Target, an HPt domain-containing protein from Anaerovibrio: MSTLTDSLKSMGCGIDEAMARFLNNEAFYEKCFKKFLDDTVFEGLGAALSTQSVEDGFSMAHNLKGVSANLGITPMYEIVAALTEELRAGSMPADAMDRYQEILKMRDDLKRLV

Starting binder, a 121-residue nanobody (VHH): ELQLVESGGGLVQAGGSLTVSCAASGSGFRLYAVGWSRQAPGKERELVAEIDQDGEINYADTVKGRFTISRDNAKNTLYLQMNSLKPEDTAMYYCAAIGDPFSPPYIYPYWGQGTQVTVSG

Modelled complex:
Amino acid sequence: MSTLTDSLKSMGCGIDEAMARFLNNEAFYEKCFKKFLDDTVFEGLGAALSTQSVEDGFSMAHNLKGVSANLGITPMYEIVAALTEELRAGSMPADAMDRYQEILKMRDDLKRLV
Amino acid sequence: ELQLVESGGGLVQAGGSLTVSCAASGSGFRLYAVGWSRQAPGKERELVAEIDQDGEINYADTVKGRFTISRDNAKNTLYLQMNSLKPEDTAMYYCAAIGDPFSPPYIYPYWGQGTQVTVSG
């Protein structure tokens, strides 16, 4: 079990389930994990929320939710899933930018693991 | 949707060679990370080799230097060339594929039915 996998478990991530989906290929998982943390979807979500675009915000949040789920990044998934459902309902949450900053902090914390 | 069918298994003597193949049907084979796992009787399924969408290859330590994985995206086919076979390589060999994790919705691994490789001696 890698140091990355141990760290993710300590953060409450569903890494055993994610590794099963990745055919237990830790090298491939880590490659995808690194690629996710550099994905432009994070900045795209910020732009959509800053311009109060519910439609664009939903699109970006929905994408981020799906990748978080595939990688088993449970703490991020939970925040993004809640945001996604509020945007799907057509409303911009008053604390959307606060949640976005929390998502970015998690991304930065995750980057330090690799 | 991807369907995977293995072939080429059989009985071979220790020290011999065998190639197993996996034919994929469905769309988008080149977009999958694909590989081989094996399961010996009474043991858990273990990864043998994988080649991802970018062509990066990973081998289990127990097969490095003896096995070679390759893919032919034009023919939708995955291969495993097995050389210097040992009795402990005896197992059911399964082809597997996993889609792009960045193309929601959920990824699911796809498995073939397996092909038996038996190494005697």

The site is mostly helical. The binder's CDR3 covers a hydrophobic patch around target Phe22, Leu23, Cys32 and Phe36 and makes backbone hydrogen bonds to target Asn70, while acidic CDR2 residues surround target Lys31. Numbering is sequential along each chain.

All structures and binding effects described here are computed, and none is measured. Each trial mutates the parent sequence, meaning the best design so far.

## Trial 1

What does Asp54→Phe do in CDR2?

Prediction: Predicted affinity falls sharply. Asp54 forms a salt bridge with target Lys31, which a phenyl ring cannot replace, and the variant has no reliable modelled pose.

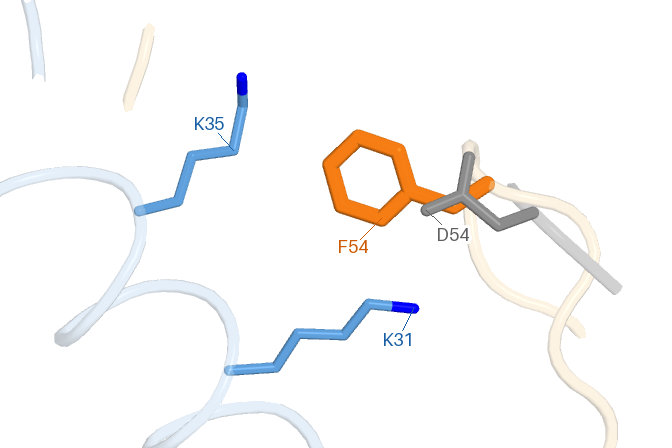
Asp54→Phe beside target Lys31 and Lys35, with the old side chain gray, the new one orange and target residues blue. Dashes in these pictures mark polar contacts in a single prediction; the text goes by what most predictions agree on, which may be fewer bonds.

## Trial 2

How does Pro104→Glu fare in CDR3?

Prediction: Predicted affinity is essentially unchanged, and the parent sequence stays. Packing against target Gly66 gives way to a backbone hydrogen bond with target Asn70, perhaps an even trade.

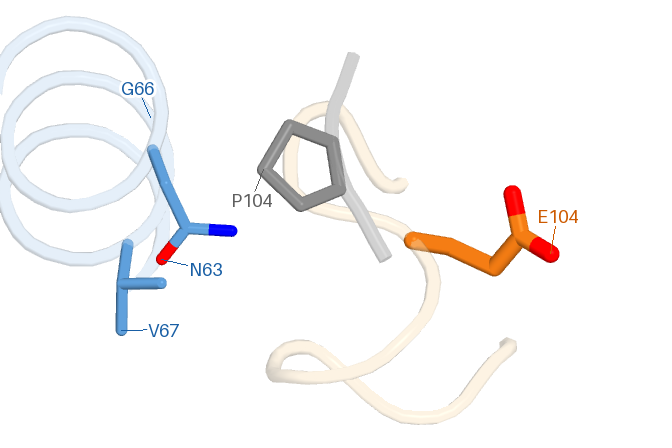
Pro104→Glu with target Asn63, Gly66 and Val67.

## Trial 3

What follows from Tyr106→Asn in CDR3?

Prediction: The predicted effect is negative. Tyr106 only grazes target Ala69 and Asn70, yet the variant cannot be placed with confidence. These light contacts do not explain the loss.

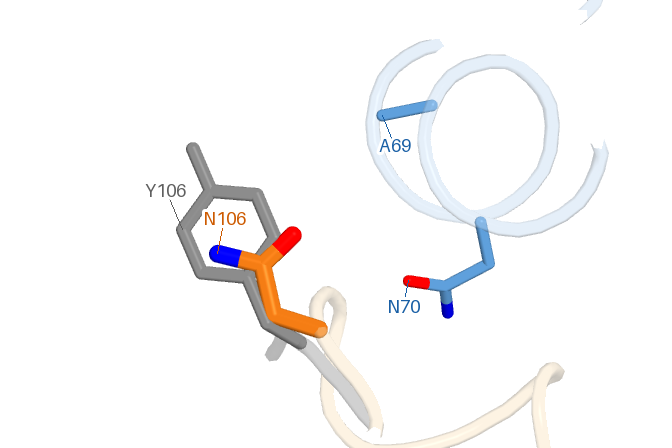
Tyr106→Asn near target Ala69 and Asn70.

## Trial 4

What happens with Phe102→Leu in CDR3?

Prediction: Predicted affinity rises greatly, and the mutation enters the parent sequence. Leucine keeps the ring's contacts with target Cys32, Lys35 and Phe36, giving up Val67. Binder Asp54 gains a salt bridge to target Lys35, while binder Pro101 and Pro104 reach target Phe28 and Asn63, respectively. A smaller hydrophobic side chain may let the surrounding loops settle closer.

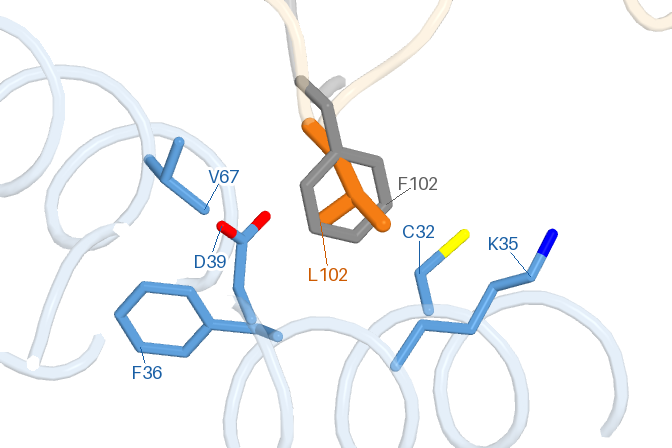
Phe102→Leu among target Cys32, Lys35, Phe36, Asp39 and Val67.

## Trial 5

How does CDR3 respond to Ile98→Glu?

Prediction: The predicted effect is strongly negative. In the parent sequence, Ile98 lightly touches target Arg21, Phe22, Leu23 and Phe28. The variant has no dependable pose, possibly because burying a charge in these largely nonpolar surroundings is costly.

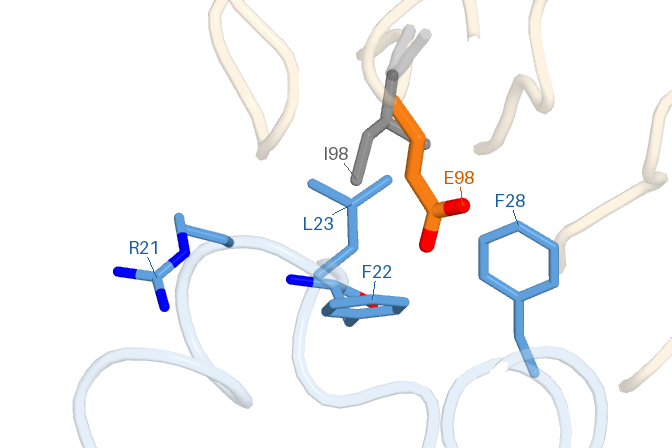
Ile98→Glu laid onto the parent's pose, with target Arg21, Phe22, Leu23 and Phe28.

## Trial 6

What is the effect of Asp52→Ser in CDR2?

Prediction: Predicted affinity falls steeply. Asp52 rests against target Phe28 and pairs with target Lys31. Serine is shorter and neutral, and the missing salt bridge may be why no convincing pose emerges.

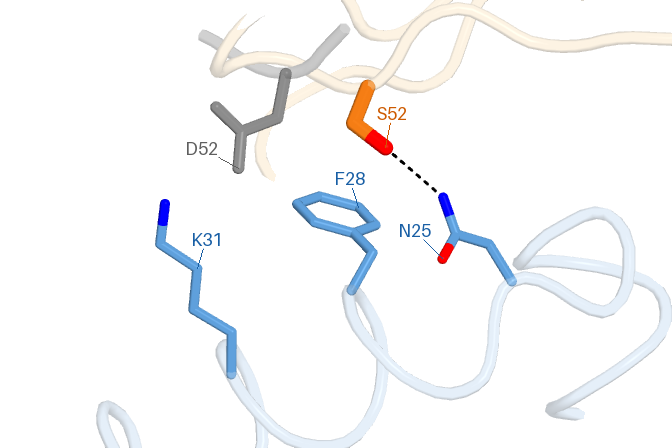
Asp52→Ser with target Asn25, Phe28 and Lys31.

## Trial 7

What does Ala33→Tyr do in CDR1?

Prediction: Predicted affinity falls. Tyrosine keeps alanine's contact with target Phe28, reaches target Leu23 and hydrogen-bonds to target Asn25. However, binder Leu47 and Asn58 lose Asn25, and binder Glu56 stops packing against target Lys31. The large ring seems to gain its contacts at its neighbours' expense.

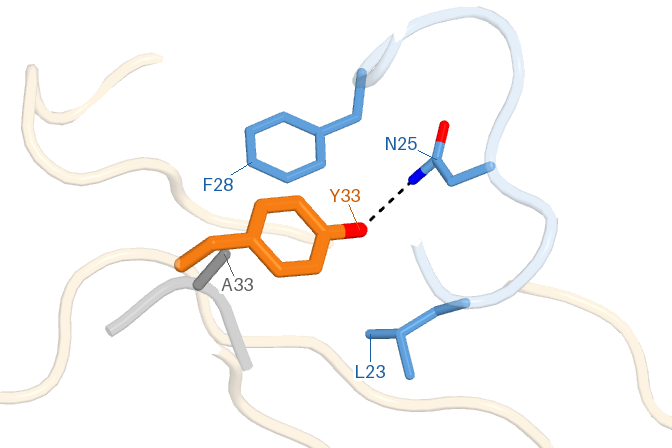
Ala33→Tyr beside target Leu23, Asn25 and Phe28.

## Trial 8

How does Ile98→Leu fare in CDR3?

Prediction: The predicted effect is negative. Leucine presses against target Arg21, Phe22 and Phe28, which isoleucine only brushes, so the contacts alone do not account for the result. Isoleucine's branching near the backbone may better support the loop.

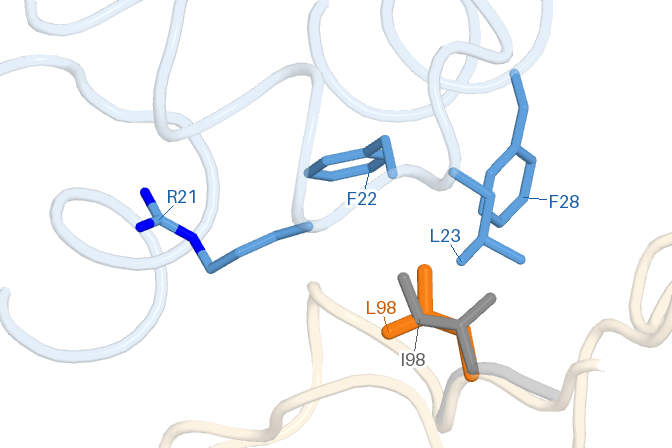
Ile98→Leu among target Arg21, Phe22, Leu23 and Phe28.

## Trial 9

What about Ile107→Leu, further along CDR3?

Prediction: Predicted affinity falls. Both residues lie against target Arg21, Phe22 and Asn70 and make a backbone hydrogen bond to that asparagine. The matching contacts leave the difference unexplained.

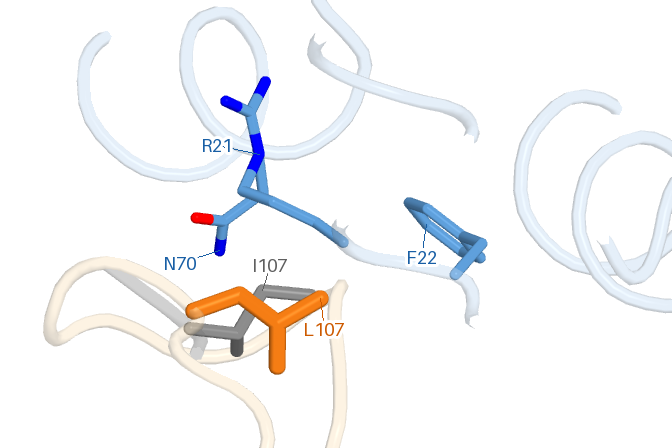
Ile107→Leu with target Arg21, Phe22 and Asn70.

## Trial 10

What comes of Gln53→Leu in CDR2?

Prediction: The mutation has a negative predicted effect. Leucine turns a glancing contact with target Phe28 into packing, but binder Glu56 loses its packing against target Lys31 and binder Asn58 its hydrogen bond to target Asn25. Those losses may outweigh the gain.

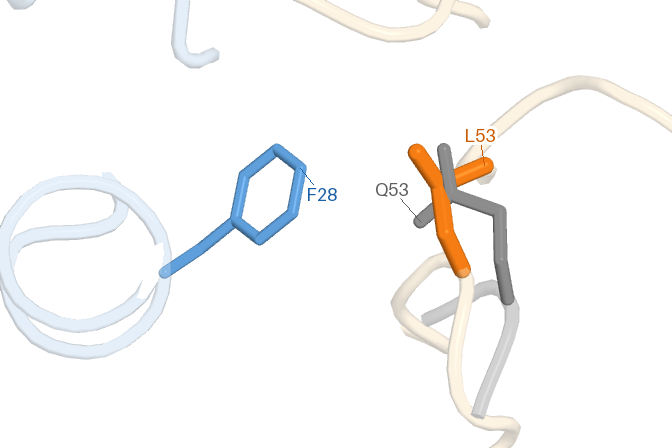
Gln53→Leu beside target Phe28.

## Trial 11

How does CDR2 respond to Asp52→Val?

Prediction: Predicted affinity falls sharply. Valine still meets target Phe28 but cannot form the salt bridge to target Lys31. Binder Ala33, Asp54 and Glu56 also lose contacts with target Phe28, Lys35 and Lys31, respectively. Together with the serine variant, this suggests that position 52 needs its charge.

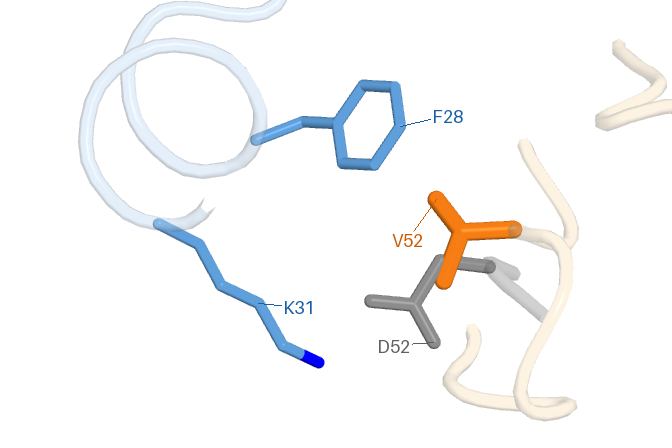
Asp52→Val with target Phe28 and Lys31.

## Trial 12

What happens with Asn58→Leu in CDR2?

Prediction: The predicted effect is negative. A hydrogen bond to target Asn25 is exchanged for packing against target Ala27, whose small nonpolar surface apparently offers too little in return.

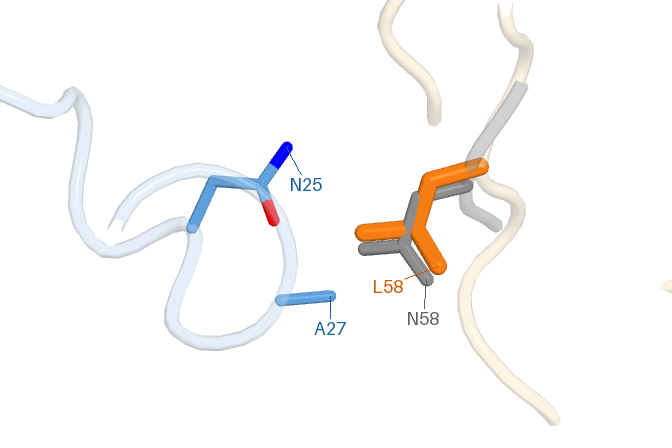
Asn58→Leu near target Asn25 and Ala27.

## Trial 13

What does Pro105→Ala do in CDR3?

Prediction: Predicted affinity rises, and the mutation is carried forward. Proline only skims target Asn70, whereas Ala105 and binder Ser103 both make backbone hydrogen bonds to it. Binder Pro104 shifts from target Gly66 and Val67 to His62. Removing the proline ring frees a backbone NH and may let the loop adjust around Asn70.

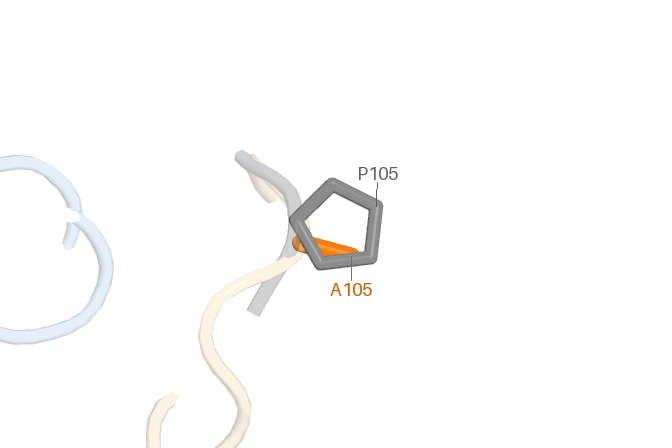
Pro105→Ala, with no target residue close enough to be drawn.

## Trial 14

What follows from Pro101→Asp in CDR3?

Prediction: The predicted effect is strongly negative. Pro101 nestles against target Phe22, Phe28 and Cys32, with a backbone hydrogen bond to target Asn70. A carboxylate probably suits this hydrophobic patch poorly, and the variant's placement is uncertain.

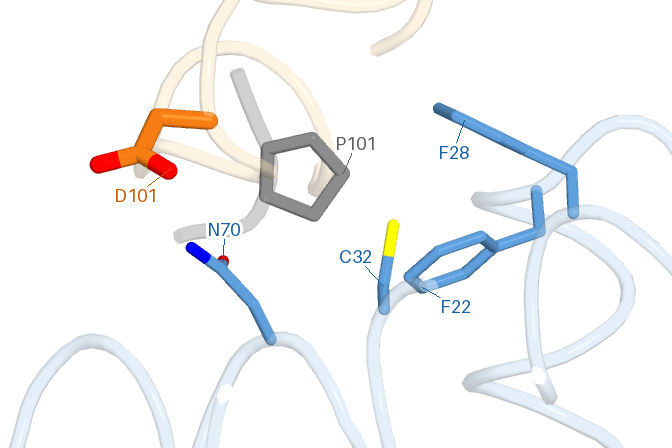
Pro101→Asp laid onto the parent's pose, with target Phe22, Phe28, Cys32 and Asn70.

## Trial 15

How does Glu50→Gly fare in CDR2?

Prediction: The predicted effect is positive, and Gly50 joins the parent sequence. Glutamate packs against and hydrogen-bonds to target Asn25, which glycine hardly reaches. Binder Pro104 also loses target His62, and binder Tyr106 loses a hydrogen bond to target Arg21. The contacts do not explain the gain, though removing a partly buried charge might.

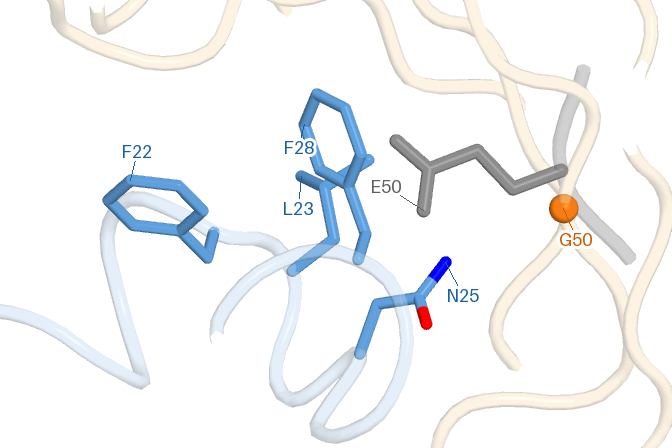
Glu50→Gly with target Phe22, Leu23, Asn25 and Phe28.

## Trial 16

What is the effect of Leu102→Val in CDR3?

Prediction: Predicted affinity falls a long way. Valine retains target Cys32 and Phe36 but loses Lys35, and binder Asn58 loses its hydrogen bond to target Asn25. Valine may be too short here, just as phenylalanine may be too bulky.

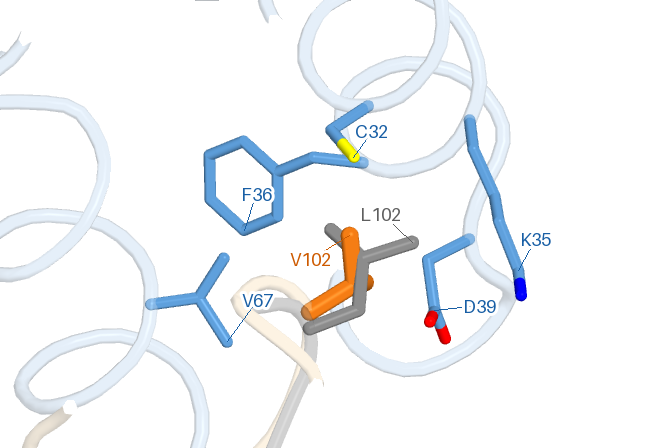
Leu102→Val among target Cys32, Lys35, Phe36, Asp39 and Val67.

## Trial 17

What happens with Pro101→Arg in CDR3?

Prediction: Predicted affinity falls steeply. Proline's fit against target Phe22, Phe28 and Cys32 gives way to an unreliable pose. The patch appears to accept a positive charge no more readily than a negative one.

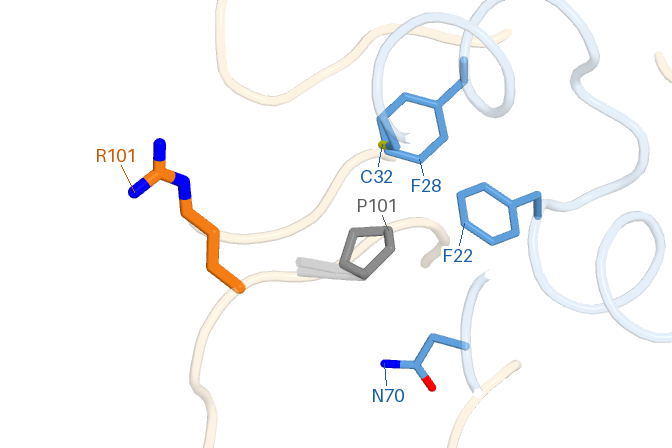
Pro101→Arg laid onto the parent's pose, with target Phe22, Phe28, Cys32 and Asn70.

## Trial 18

What does Pro101→Phe do at the same position?

Prediction: The predicted effect is large and negative. Phenylalanine keeps target Phe22 and Cys32 but loses Phe28 and the backbone bond to Asn70. Binder Leu102, Ser103 and Ile107 lose contacts with target Cys32, Asn70 and Arg21, respectively. Hydrophobicity alone seems insufficient to replace proline.

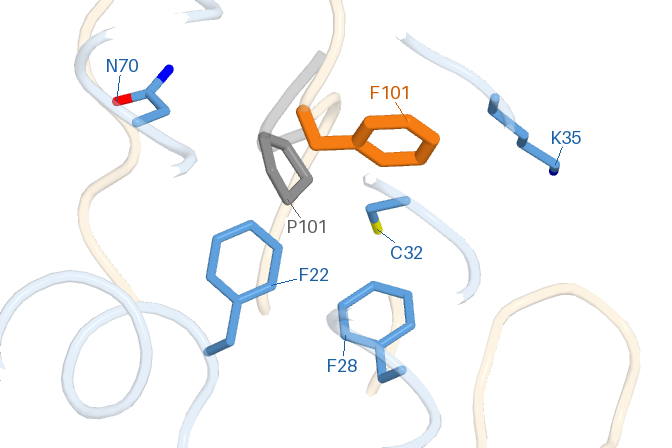
Pro101→Phe with target Phe22, Phe28, Cys32, Lys35 and Asn70.

## Trial 19

How does Pro101→Asn fare?

Prediction: Predicted affinity falls sharply. A polar amide replaces the ring that meets target Phe22, Phe28 and Cys32, and no trustworthy pose results. Since charged, aromatic and neutral polar replacements all fare badly, proline's compact shape and constrained backbone probably both matter.

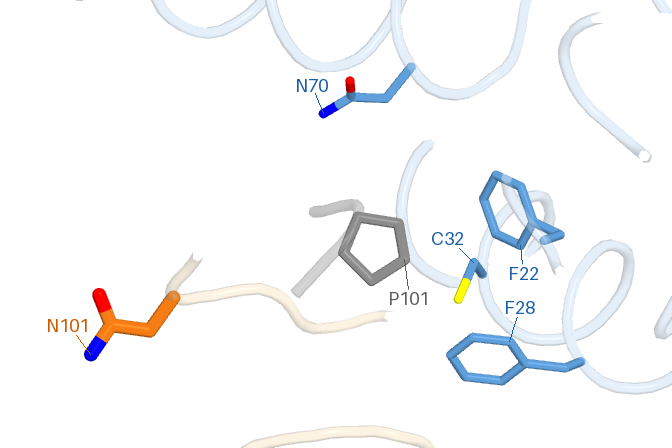
Pro101→Asn laid onto the parent's pose, with target Phe22, Phe28, Cys32 and Asn70.

## What does this target want from a binder?

The best design carries Glu50→Gly/Phe102→Leu/Pro105→Ala. Its predicted affinity is far above that of the starting binder, and its interface is modelled with confidence.

Its sequence: ELQLVESGGGLVQAGGSLTVSCAASGSGFRLYAVGWSRQAPGKERELVAGIDQDGEINYADTVKGRFTISRDNAKNTLYLQMNSLKPEDTAMYYCAAIGDPLSPAYIYPYWGQGTQVTVSG

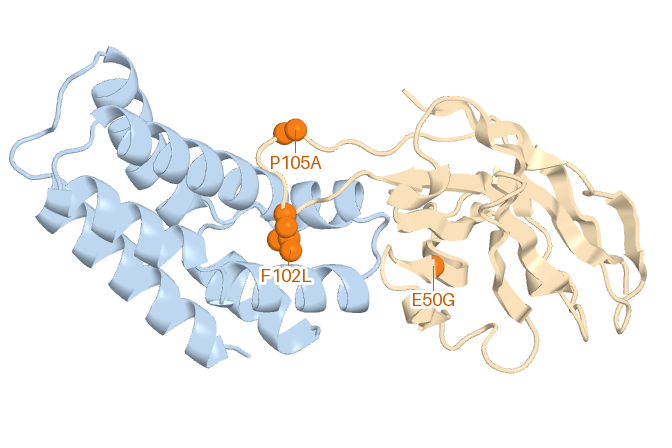
The whole final complex, with the target pale blue, the binder pale orange and the side chains that differ from the start as orange spheres.

The predictions favor a closely fitted hydrophobic CDR3, with Pro101 against target Phe22, Phe28 and Cys32, and Leu102 against target Cys32, Lys35 and Phe36. They prefer isoleucine to leucine at binder positions 98 and 107, and tyrosine to asparagine at 106. Alanine is favored over proline at 105, where it accompanies added backbone hydrogen bonds to target Asn70.

In CDR2, they favor acidic Asp52 and Asp54 facing target Lys31, polar Asn58 bonding to target Asn25, and glycine over glutamate at position 50.

The changes to avoid, by these predictions, are replacing binder Pro101, putting an acid at 98, shortening Leu102 and removing the charge at 52 or 54. Tyrosine at 33 and leucine at 53 are also disfavored, with each adding local packing while contacts elsewhere are lost.